Side-chain changes in a nanobody against a Fusobacterium DUF4878 protein

The nanobody covered a largely hydrophobic surface, formed by helices, loops and strands and edged with polar and charged residues, on a DUF4878 domain-containing protein from Fusobacterium. All structures and binding outcomes described here were computed, and none was measured.

Target sequence, possibly a single domain of the protein: MKKIFILMILGIFLTSCSNIGKREEITLKEKESLIVLIEDIKNNLQKGETELLEKTLIPSIRNNFAKDEIQNINFSKVNIFNSKPKFLGERATNIVGFNVQSSTIYYEVEYQLKNEEWKIVKFKERRR

Starting nanobody sequence: EVQLVESGGGLVQAGGSLRLSCVASGIPILLHRMAWYRQPPGNERDWVATIIFIFIQYADSVKGRFTVSRDNAKNTLYLQMNSLEPEDTATYYCWDRRNNIWGQGTLVTVSS

A model of the two together, with the target as the first chain:
């Protein structure tokens, strides 16, 4: 009886400790910084500039980045658009679309705020 | 209608190089998930590389030796194959995943 009581209290305390270092809400300035980052990436891509996107990708995604192929893309013919990000704590998600003429591809994108910087942690083609 | 036509296969000595082409019609290859596969004689079709928009992935067996590229104006996918080995002998195919369309294939033979 007493030993079970101690284990339950410790379990509750450990759960509370696991949440202490993780913010459930972020500031408006932090949310706005993601919106600005997305626009800056889009503007840079329109100029053929990839460095900001590369820096924003986590390594597992960046390893598949085809930097040399971007130089062969005429971005003046590519429409880039995105949905408004949905925030959940230090994470955010949106949809990013790319359109050339009648063809459109959509990506589901997930962002993580880490060390005061947003990183892209998921970049997955939607099959629709 | 969607069509893929491979070309550029042939006989090459080990250590040599070869460039394959895949000319696409009916789709803009820039926005399609395109892949190279190969089928060695008497074996199953093996994945070689995939390109979609600004991302490329390679099979470990070809990484560093093979390079995928595109000419978007010609709607053409390329496979540059360097440091060829006899084990690279196969029929090479390009594939459009969205439409599940394959080309006819082009035979590459690497002699020792």
């Amino acid at each position: 009886m007493k030993k079970i009581f101690i284990l339950m209290i410790l379990g509750i305390f450990l759960t509370s400790c696991s949440n202490i270092g993780k913010r459930e809400e972020i500031t408006l300035k932090e949310k706005e910084s993601l919106i600005v980052l997305i626009e800056d990436i889009k503007n840079n891509l329109q100029k053929g500039e990839t460095e900001l996107l590369e820096k924003t990708l986590i390594p597992s995604i960046r390893n598949n980045f085809a930097k040399d192929e971007i130089q062969n893309i005429n971005f003046s013919k590519v429409n880039i658009f995105n949905s408004k990000p949905k925030f959940l704590g230090e994470r955010a998600t949106n949809i990013v679309g790319f359109n050339v003429q009648s063809s459109t591809i959509y990506y589901e994108v997930e962002y993580q705020l880490k060390n005061e910087e947003w990183k892209i942690v998921k970049f997955k083609e939607r099959r629709r | 209608e969607v069509q893929l036509v491979e070309s550029g296969g042939g006989l090459v000595q080990a250590g040599g190089s070869l460039r394959l082409s895949c000319v696409a019609s009916g789709i803009p290859i820039l926005l399609h998930r395109m892949a190279w596969y190969r089928q060695p004689p008497g074996n199953e079709r093996d994945w070689v590389a995939t390109i979609i928009f600004i991302f490329i992935q390679y099979a470990d067996s070809v990484k560093g030796r093979f390079t995928v590229s595109r000419d978007n104006a010609k709607n053409t996918l390329y496979l540059q194959m360097n440091s060829l080995e006899p084990e690279d002998t196969a029929t090479y195919y390009c594939w459009d995943r969205r439409n599940n369309i394959w080309g006819q294939g082009t035979l590459v033979t690497v002699s020792s």

Residues were numbered sequentially along each chain, not by an antibody scheme. Every change was made in the binder, and each variant was compared with the working design, the best one up to that point.

Round 1 tested Q57Y in CDR2, where the glutamine lay against target N64. The change was predicted to improve binding and was kept. Tyrosine met the same residue, perhaps offering it a broader, more rigid face, although binder I51 and I52 lost contacts with target E69 and I105, respectively.

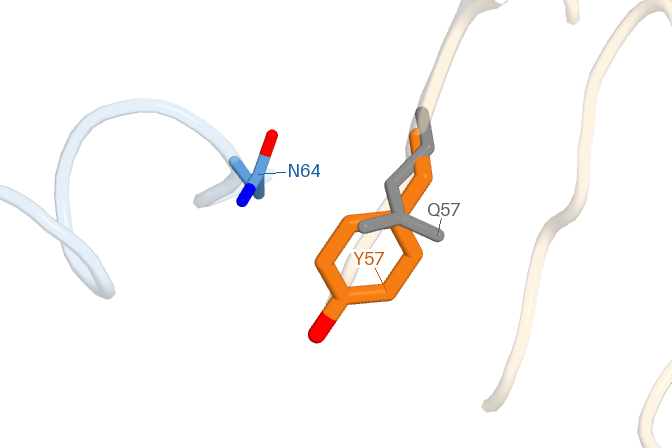
Q57Y beside target N64, with the old side chain in gray, the new one in orange and target residues in blue. These views use one predicted model apiece and draw its polar contacts as dashes; the description keeps to bonds found in a majority of the models.

Round 2 introduced I54L in CDR2. The isoleucine touched target F65 and I70 and shared a backbone hydrogen bond with A66. Predicted affinity rose, and the variant became the working design. Leucine preserved that bond and the I70 contact while exchanging F65 for F98. Branching farther from the backbone may have suited this hydrophobic pocket.

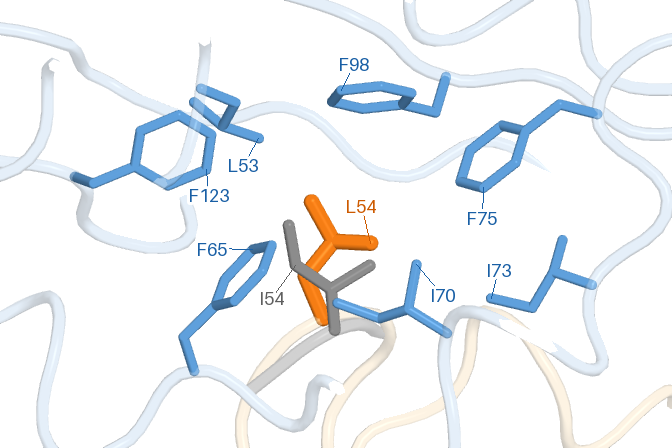
I54L among target residues including F65, I70 and F98.

Round 3 combined L30F and L31V in CDR1 with L54F. Binder L30 had touched target I73, L31 had spanned N99, V100 and S103 to I105, and L54 had met I70 and F98. The variant underperformed in silico and was dropped. Both phenylalanines made wider contact, with binder F54 reaching target L45, L53 and F123, but V31 retained only V100. The shorter valine may have cost more than the rings added, though the effects could not be separated.

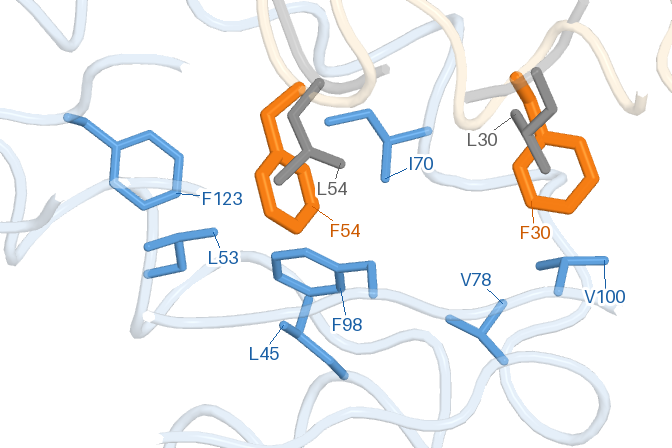
L54F and L30F with target L45, L53, I70, V78, F98, V100 and F123.

Round 4 tested L30F alone, again replacing the leucine beside target I73. It was predicted to impair binding severely and was rejected. The ring added target V78 and V100, while binder L31 lost T104. These contacts did not explain so large a penalty, but the ring may have been too bulky for this spot.

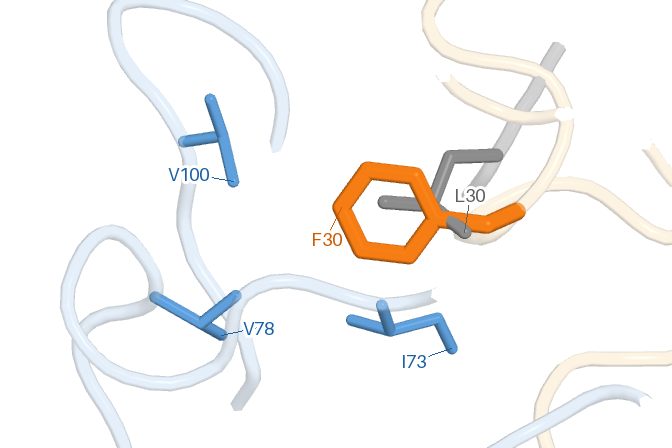
L30F with target I73, V78 and V100.

Round 5 paired L54M with I56M in CDR2. The leucine contacted target I70 and F98, while the isoleucine rested on A66 and bonded to the backbone of N64. Predicted affinity fell, so neither was kept. Binder M54 additionally reached target L53, F65 and F123, and M56 preserved the earlier contacts. The cost of ordering flexible methionines may have outweighed the extra packing.

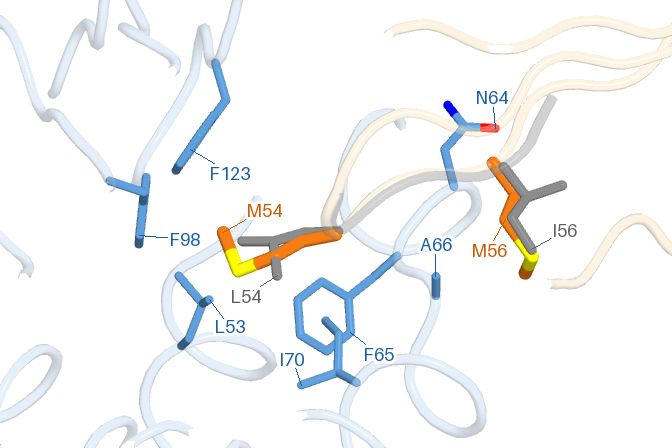
L54M and I56M with target L53, N64, F65, A66, I70, F98 and F123.

Round 6 brought together R33Y in CDR1 with F53A and L54F in CDR2. Binder R33 formed a salt bridge with target E125, F53 touched I73, F98, I105 and Y107, and L54 met I70 and F98. The set was predicted to destabilize the complex and was discarded. Tyrosine touched E125 without pairing charges, alanine held only Y107, and binder F54 lay against target L53, F65, I70 and F75. Binder L31 also lost target N99, V100 and S103, so thinner hydrophobic coverage was one plausible cause.

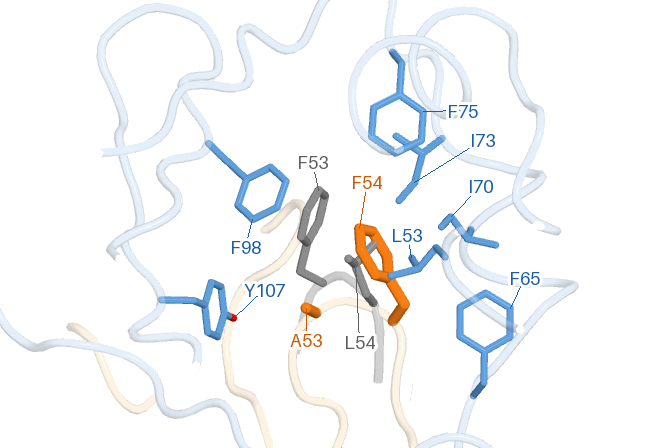
L54F and F53A with target L53, F65, I70, I73, F75, F98 and Y107.

Round 7 tested L31Y, F53Q and I56V. The original residues contacted, respectively, the target stretch from N99 to I105, the patch around F98 and Y107, and N64 and A66. Predicted affinity fell sharply, and the working design stood. No reliable binding arrangement emerged, so new contacts could not be assigned. Added bulk at position 31 or polarity at 53 may have disrupted the fit.

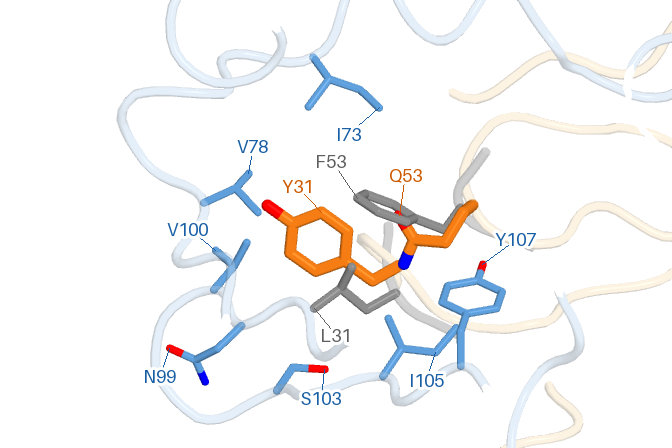
L31Y and F53Q, laid onto the earlier design's pose, with target residues including I73, V100, I105 and Y107.

Round 8 made R97K in CDR3, where the arginine touched the similarly charged target R127. Predicted binding was essentially unchanged, and arginine was retained. Lysine lost the direct contact but stayed near R127, presumably leaving any repulsion in place.

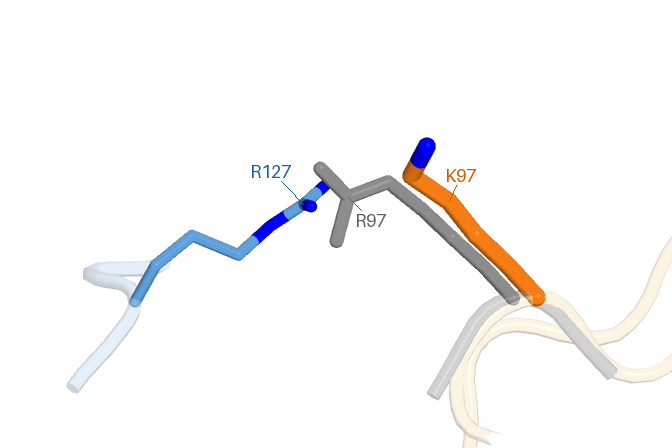
R97K beside target R127.

Round 9 introduced F53L, replacing the ring that touched target I73, F98, I105 and Y107. The variant performed about equally in silico and was not adopted. Leucine kept only F98 and Y107, while binder P28, F55 and R70 gained contacts. An aromatic ring therefore appeared dispensable here.

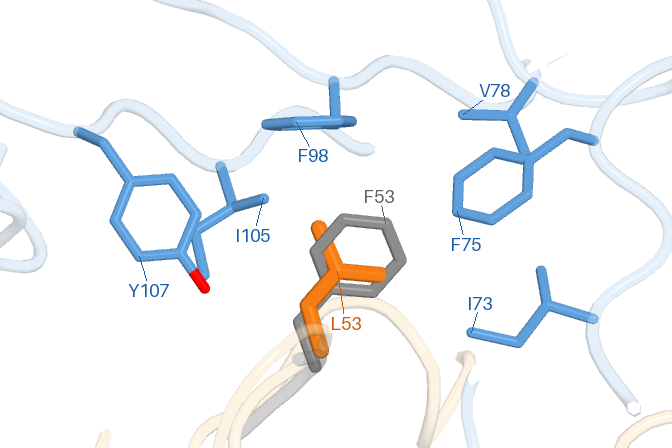
F53L with target residues including I73, F98, I105 and Y107.

Round 10 combined L30I, L31I and F53L. Binder L30 lay against target I73, L31 along the stretch from N99 to I105, and F53 on the patch around F98 and Y107. The combination was predicted to stabilize the complex, and all three changes were carried forward. Binder I30 now met target F75 and V78, I31 added V78, F98 and a backbone hydrogen bond to Y107, and L53 held F98 and Y107. Binder H32 gained a hydrogen bond to target S103, although R33 lost its salt bridge. Because F53L alone had been neutral, a better-seated CDR1 was the likely source, possibly helped by the smaller residue at 53.

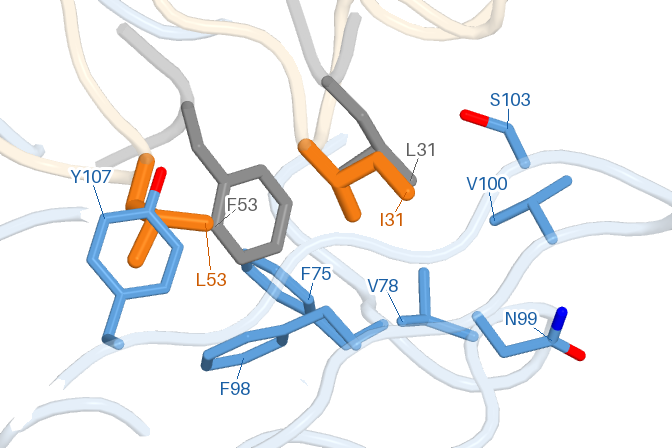
L31I and F53L with target F75, V78, F98, N99, V100, S103 and Y107.

Round 11 paired F55Y in CDR2 with R98N in CDR3. The phenylalanine sat among target L57, I61, N64, F65 and F123. The arginine touched target I105, formed a salt bridge with E125 and lay against the positive R128. The pair was predicted to impair binding and was set aside. Tyrosine kept the same neighbors, and asparagine retained I105 and hydrogen-bonded to E125. A hydroxyl in a mostly nonpolar pocket may have been costly, though this round could not isolate it.

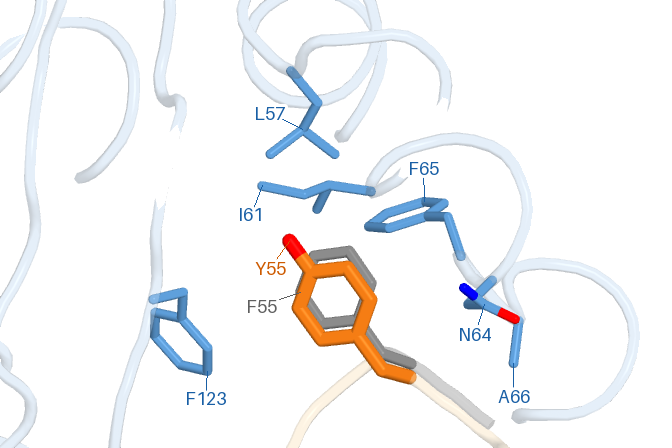
F55Y with target L57, I61, N64, F65, A66 and F123.

Round 12 tested F55W with I56S. Binder F55 occupied the pocket around target I61 and F123, and I56 rested on A66 and E69. This variant underperformed in silico and was not kept. Tryptophan added a hydrogen bond to the backbone of target I61, whereas serine kept only the backbone bond to N64. Either crowding by the larger ring or loss of the isoleucine's packing could have been responsible.

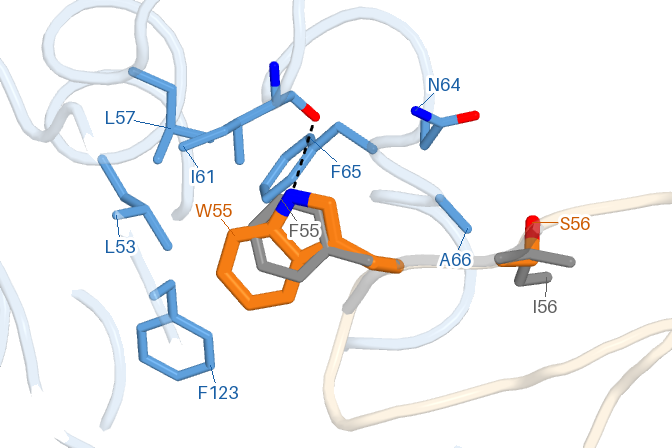
F55W and I56S with target residues including I61, N64, F65, A66 and F123.

Round 13 made R98A, removing the side chain that contacted target I105, E125 and R128. Predicted affinity held about level, and the working design remained. Alanine only grazed I105 and E125. The arginine's attraction to E125 may have been offset by repulsion from R128.

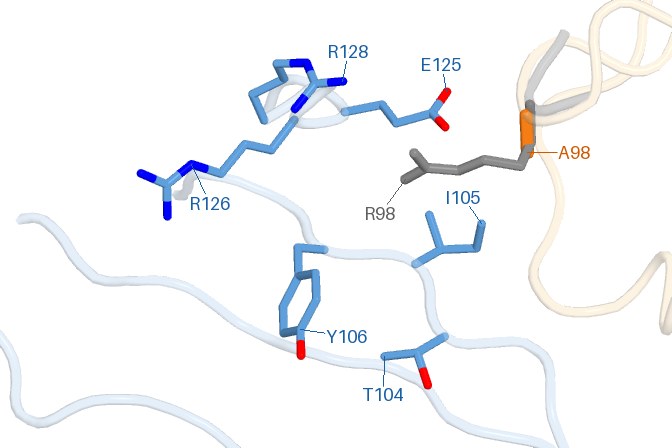
R98A with target residues including I105, E125 and R128.

Round 14 introduced I31M, where the isoleucine lay against target V78, F98, N99, V100 and S103. The change was predicted to destabilize the complex greatly and was rejected. The variant could not be placed on the target with confidence. Since methionine is also hydrophobic, the result suggested that a compact, branched shape mattered here.

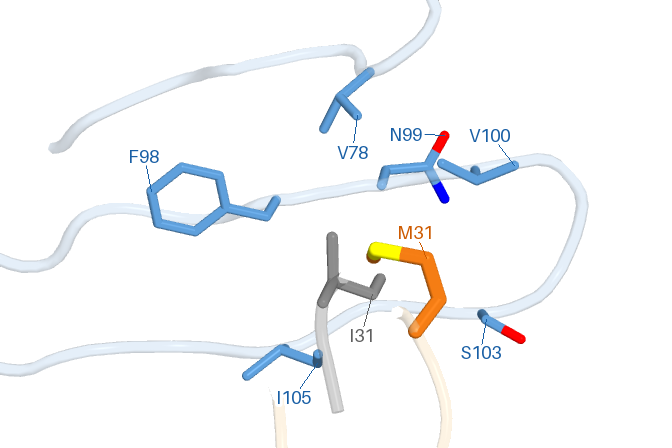
I31M with target V78, F98, N99, V100, S103 and I105.

Round 15 combined I52V, L54I and Y57N in CDR2. Binder I52 touched target Y107, L54 met F65, I70, I73 and F75, and Y57 lay against N64. Predicted affinity fell steeply, and the set was dropped. Valine scarcely reached Y107, isoleucine exchanged target I70 for L53, and asparagine hydrogen-bonded to N64. Binder framework residue R70 also lost its backbone bonds to target E69 and Q71. Undoing the substitutions favored in rounds 1 and 2 probably contributed.

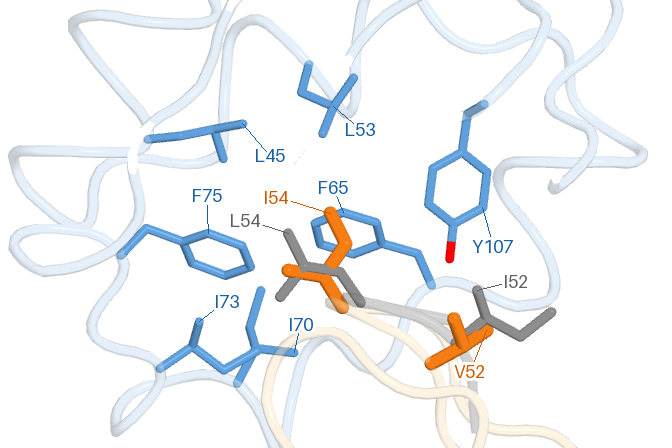
L54I and I52V with target residues including L53, F65, I70, I73, F75 and Y107.

Round 16 paired I52V with R98N. The isoleucine contacted target Y107, and the arginine contacted I105, E125 and R128. The variant outperformed the working design in silico and replaced it. Valine made only marginal contact with Y107, while asparagine kept I105 and hydrogen-bonded to E125. It may have helped to engage E125 without placing a positive charge near R128, but neither change was tested alone.

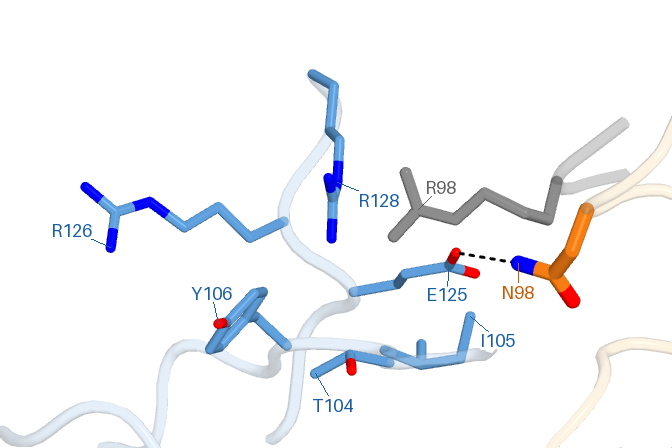
R98N with target residues including I105, E125 and R128.

Round 17 tested L53M, at the binder leucine lying against target F98 and Y107. It was predicted to impair binding, so leucine stayed. Methionine kept both contacts and added target F75. The contacts did not account for the loss, although greater flexibility might have.

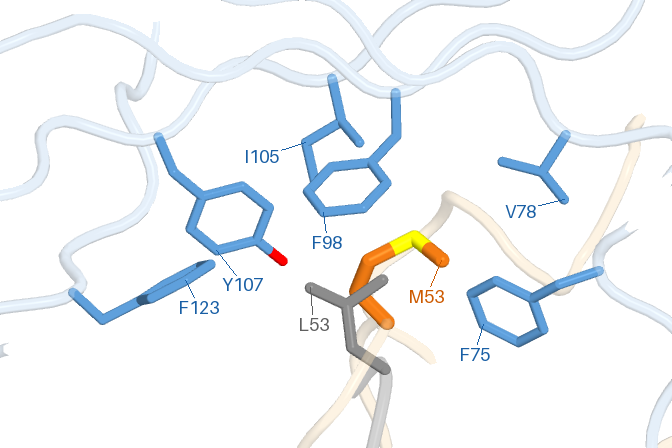
L53M with target residues including F75, F98 and Y107.

Round 18 made F55Y alone, in the pocket lined by target L57, I61, N64, F65 and F123. Predicted affinity fell markedly, and the change was rejected. Tyrosine lost L57, and binder R70 lost its backbone bond to target E69. The pocket apparently accommodated the hydroxyl poorly, which also pointed to F55Y as the likely liability in round 11.

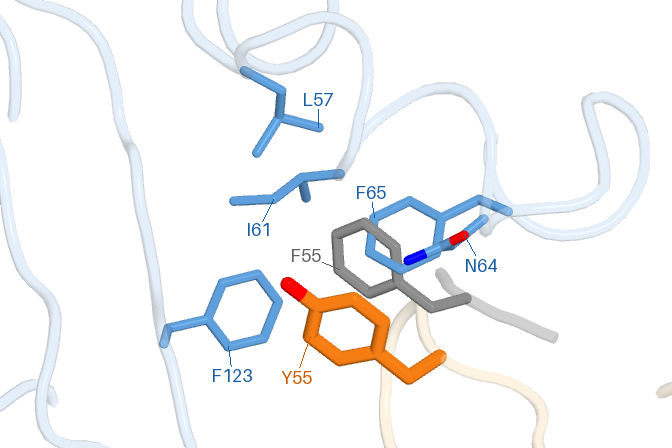
F55Y with target L57, I61, N64, F65 and F123.

The best design overall came from round 16 and carried L30I, L31I, I52V, F53L, I54L, Q57Y and R98N. It far outperformed the starting nanobody in silico, and its interface was predicted with confidence.

Final sequence: EVQLVESGGGLVQAGGSLRLSCVASGIPIIIHRMAWYRQPPGNERDWVATIVLLFIYYADSVKGRFTVSRDNAKNTLYLQMNSLEPEDTATYYCWDRNNNIWGQGTLVTVSS

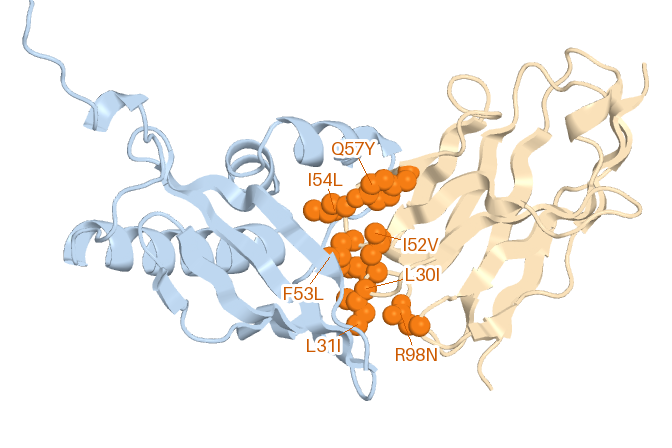
The whole final complex, with the target in pale blue, the binder in pale orange and side chains that differ from the start as orange spheres.

Overall, the predictions favored hydrophobic side chains of the right shape over those that simply touched more of the target. In CDR1, isoleucines at binder positions 30 and 31 covered target F75, V78 and the strand around F98 and V100. In CDR2, the favored residues were leucine or phenylalanine at 53 against target F98 and Y107, leucine at 54 among F65, I70, I73 and F75, phenylalanine at 55 near I61 and F123, isoleucine at 56 on A66, and tyrosine at 57 against N64. Backbone hydrogen bonds from binder 54 and 56 to target A66 and N64, and from the framework to E69, Q71 and N72, supported this core. At the charged edge, a neutral asparagine at binder 98 beside target E125 was favored together with valine at 52.

The clearest changes to avoid were phenylalanine at binder position 30, methionine at 31 or 53, and tyrosine at 55. Phenylalanine or methionine at 54, tryptophan at 55 and alanine or glutamine at 53 also appeared only in variants predicted to bind less well, but always alongside other changes.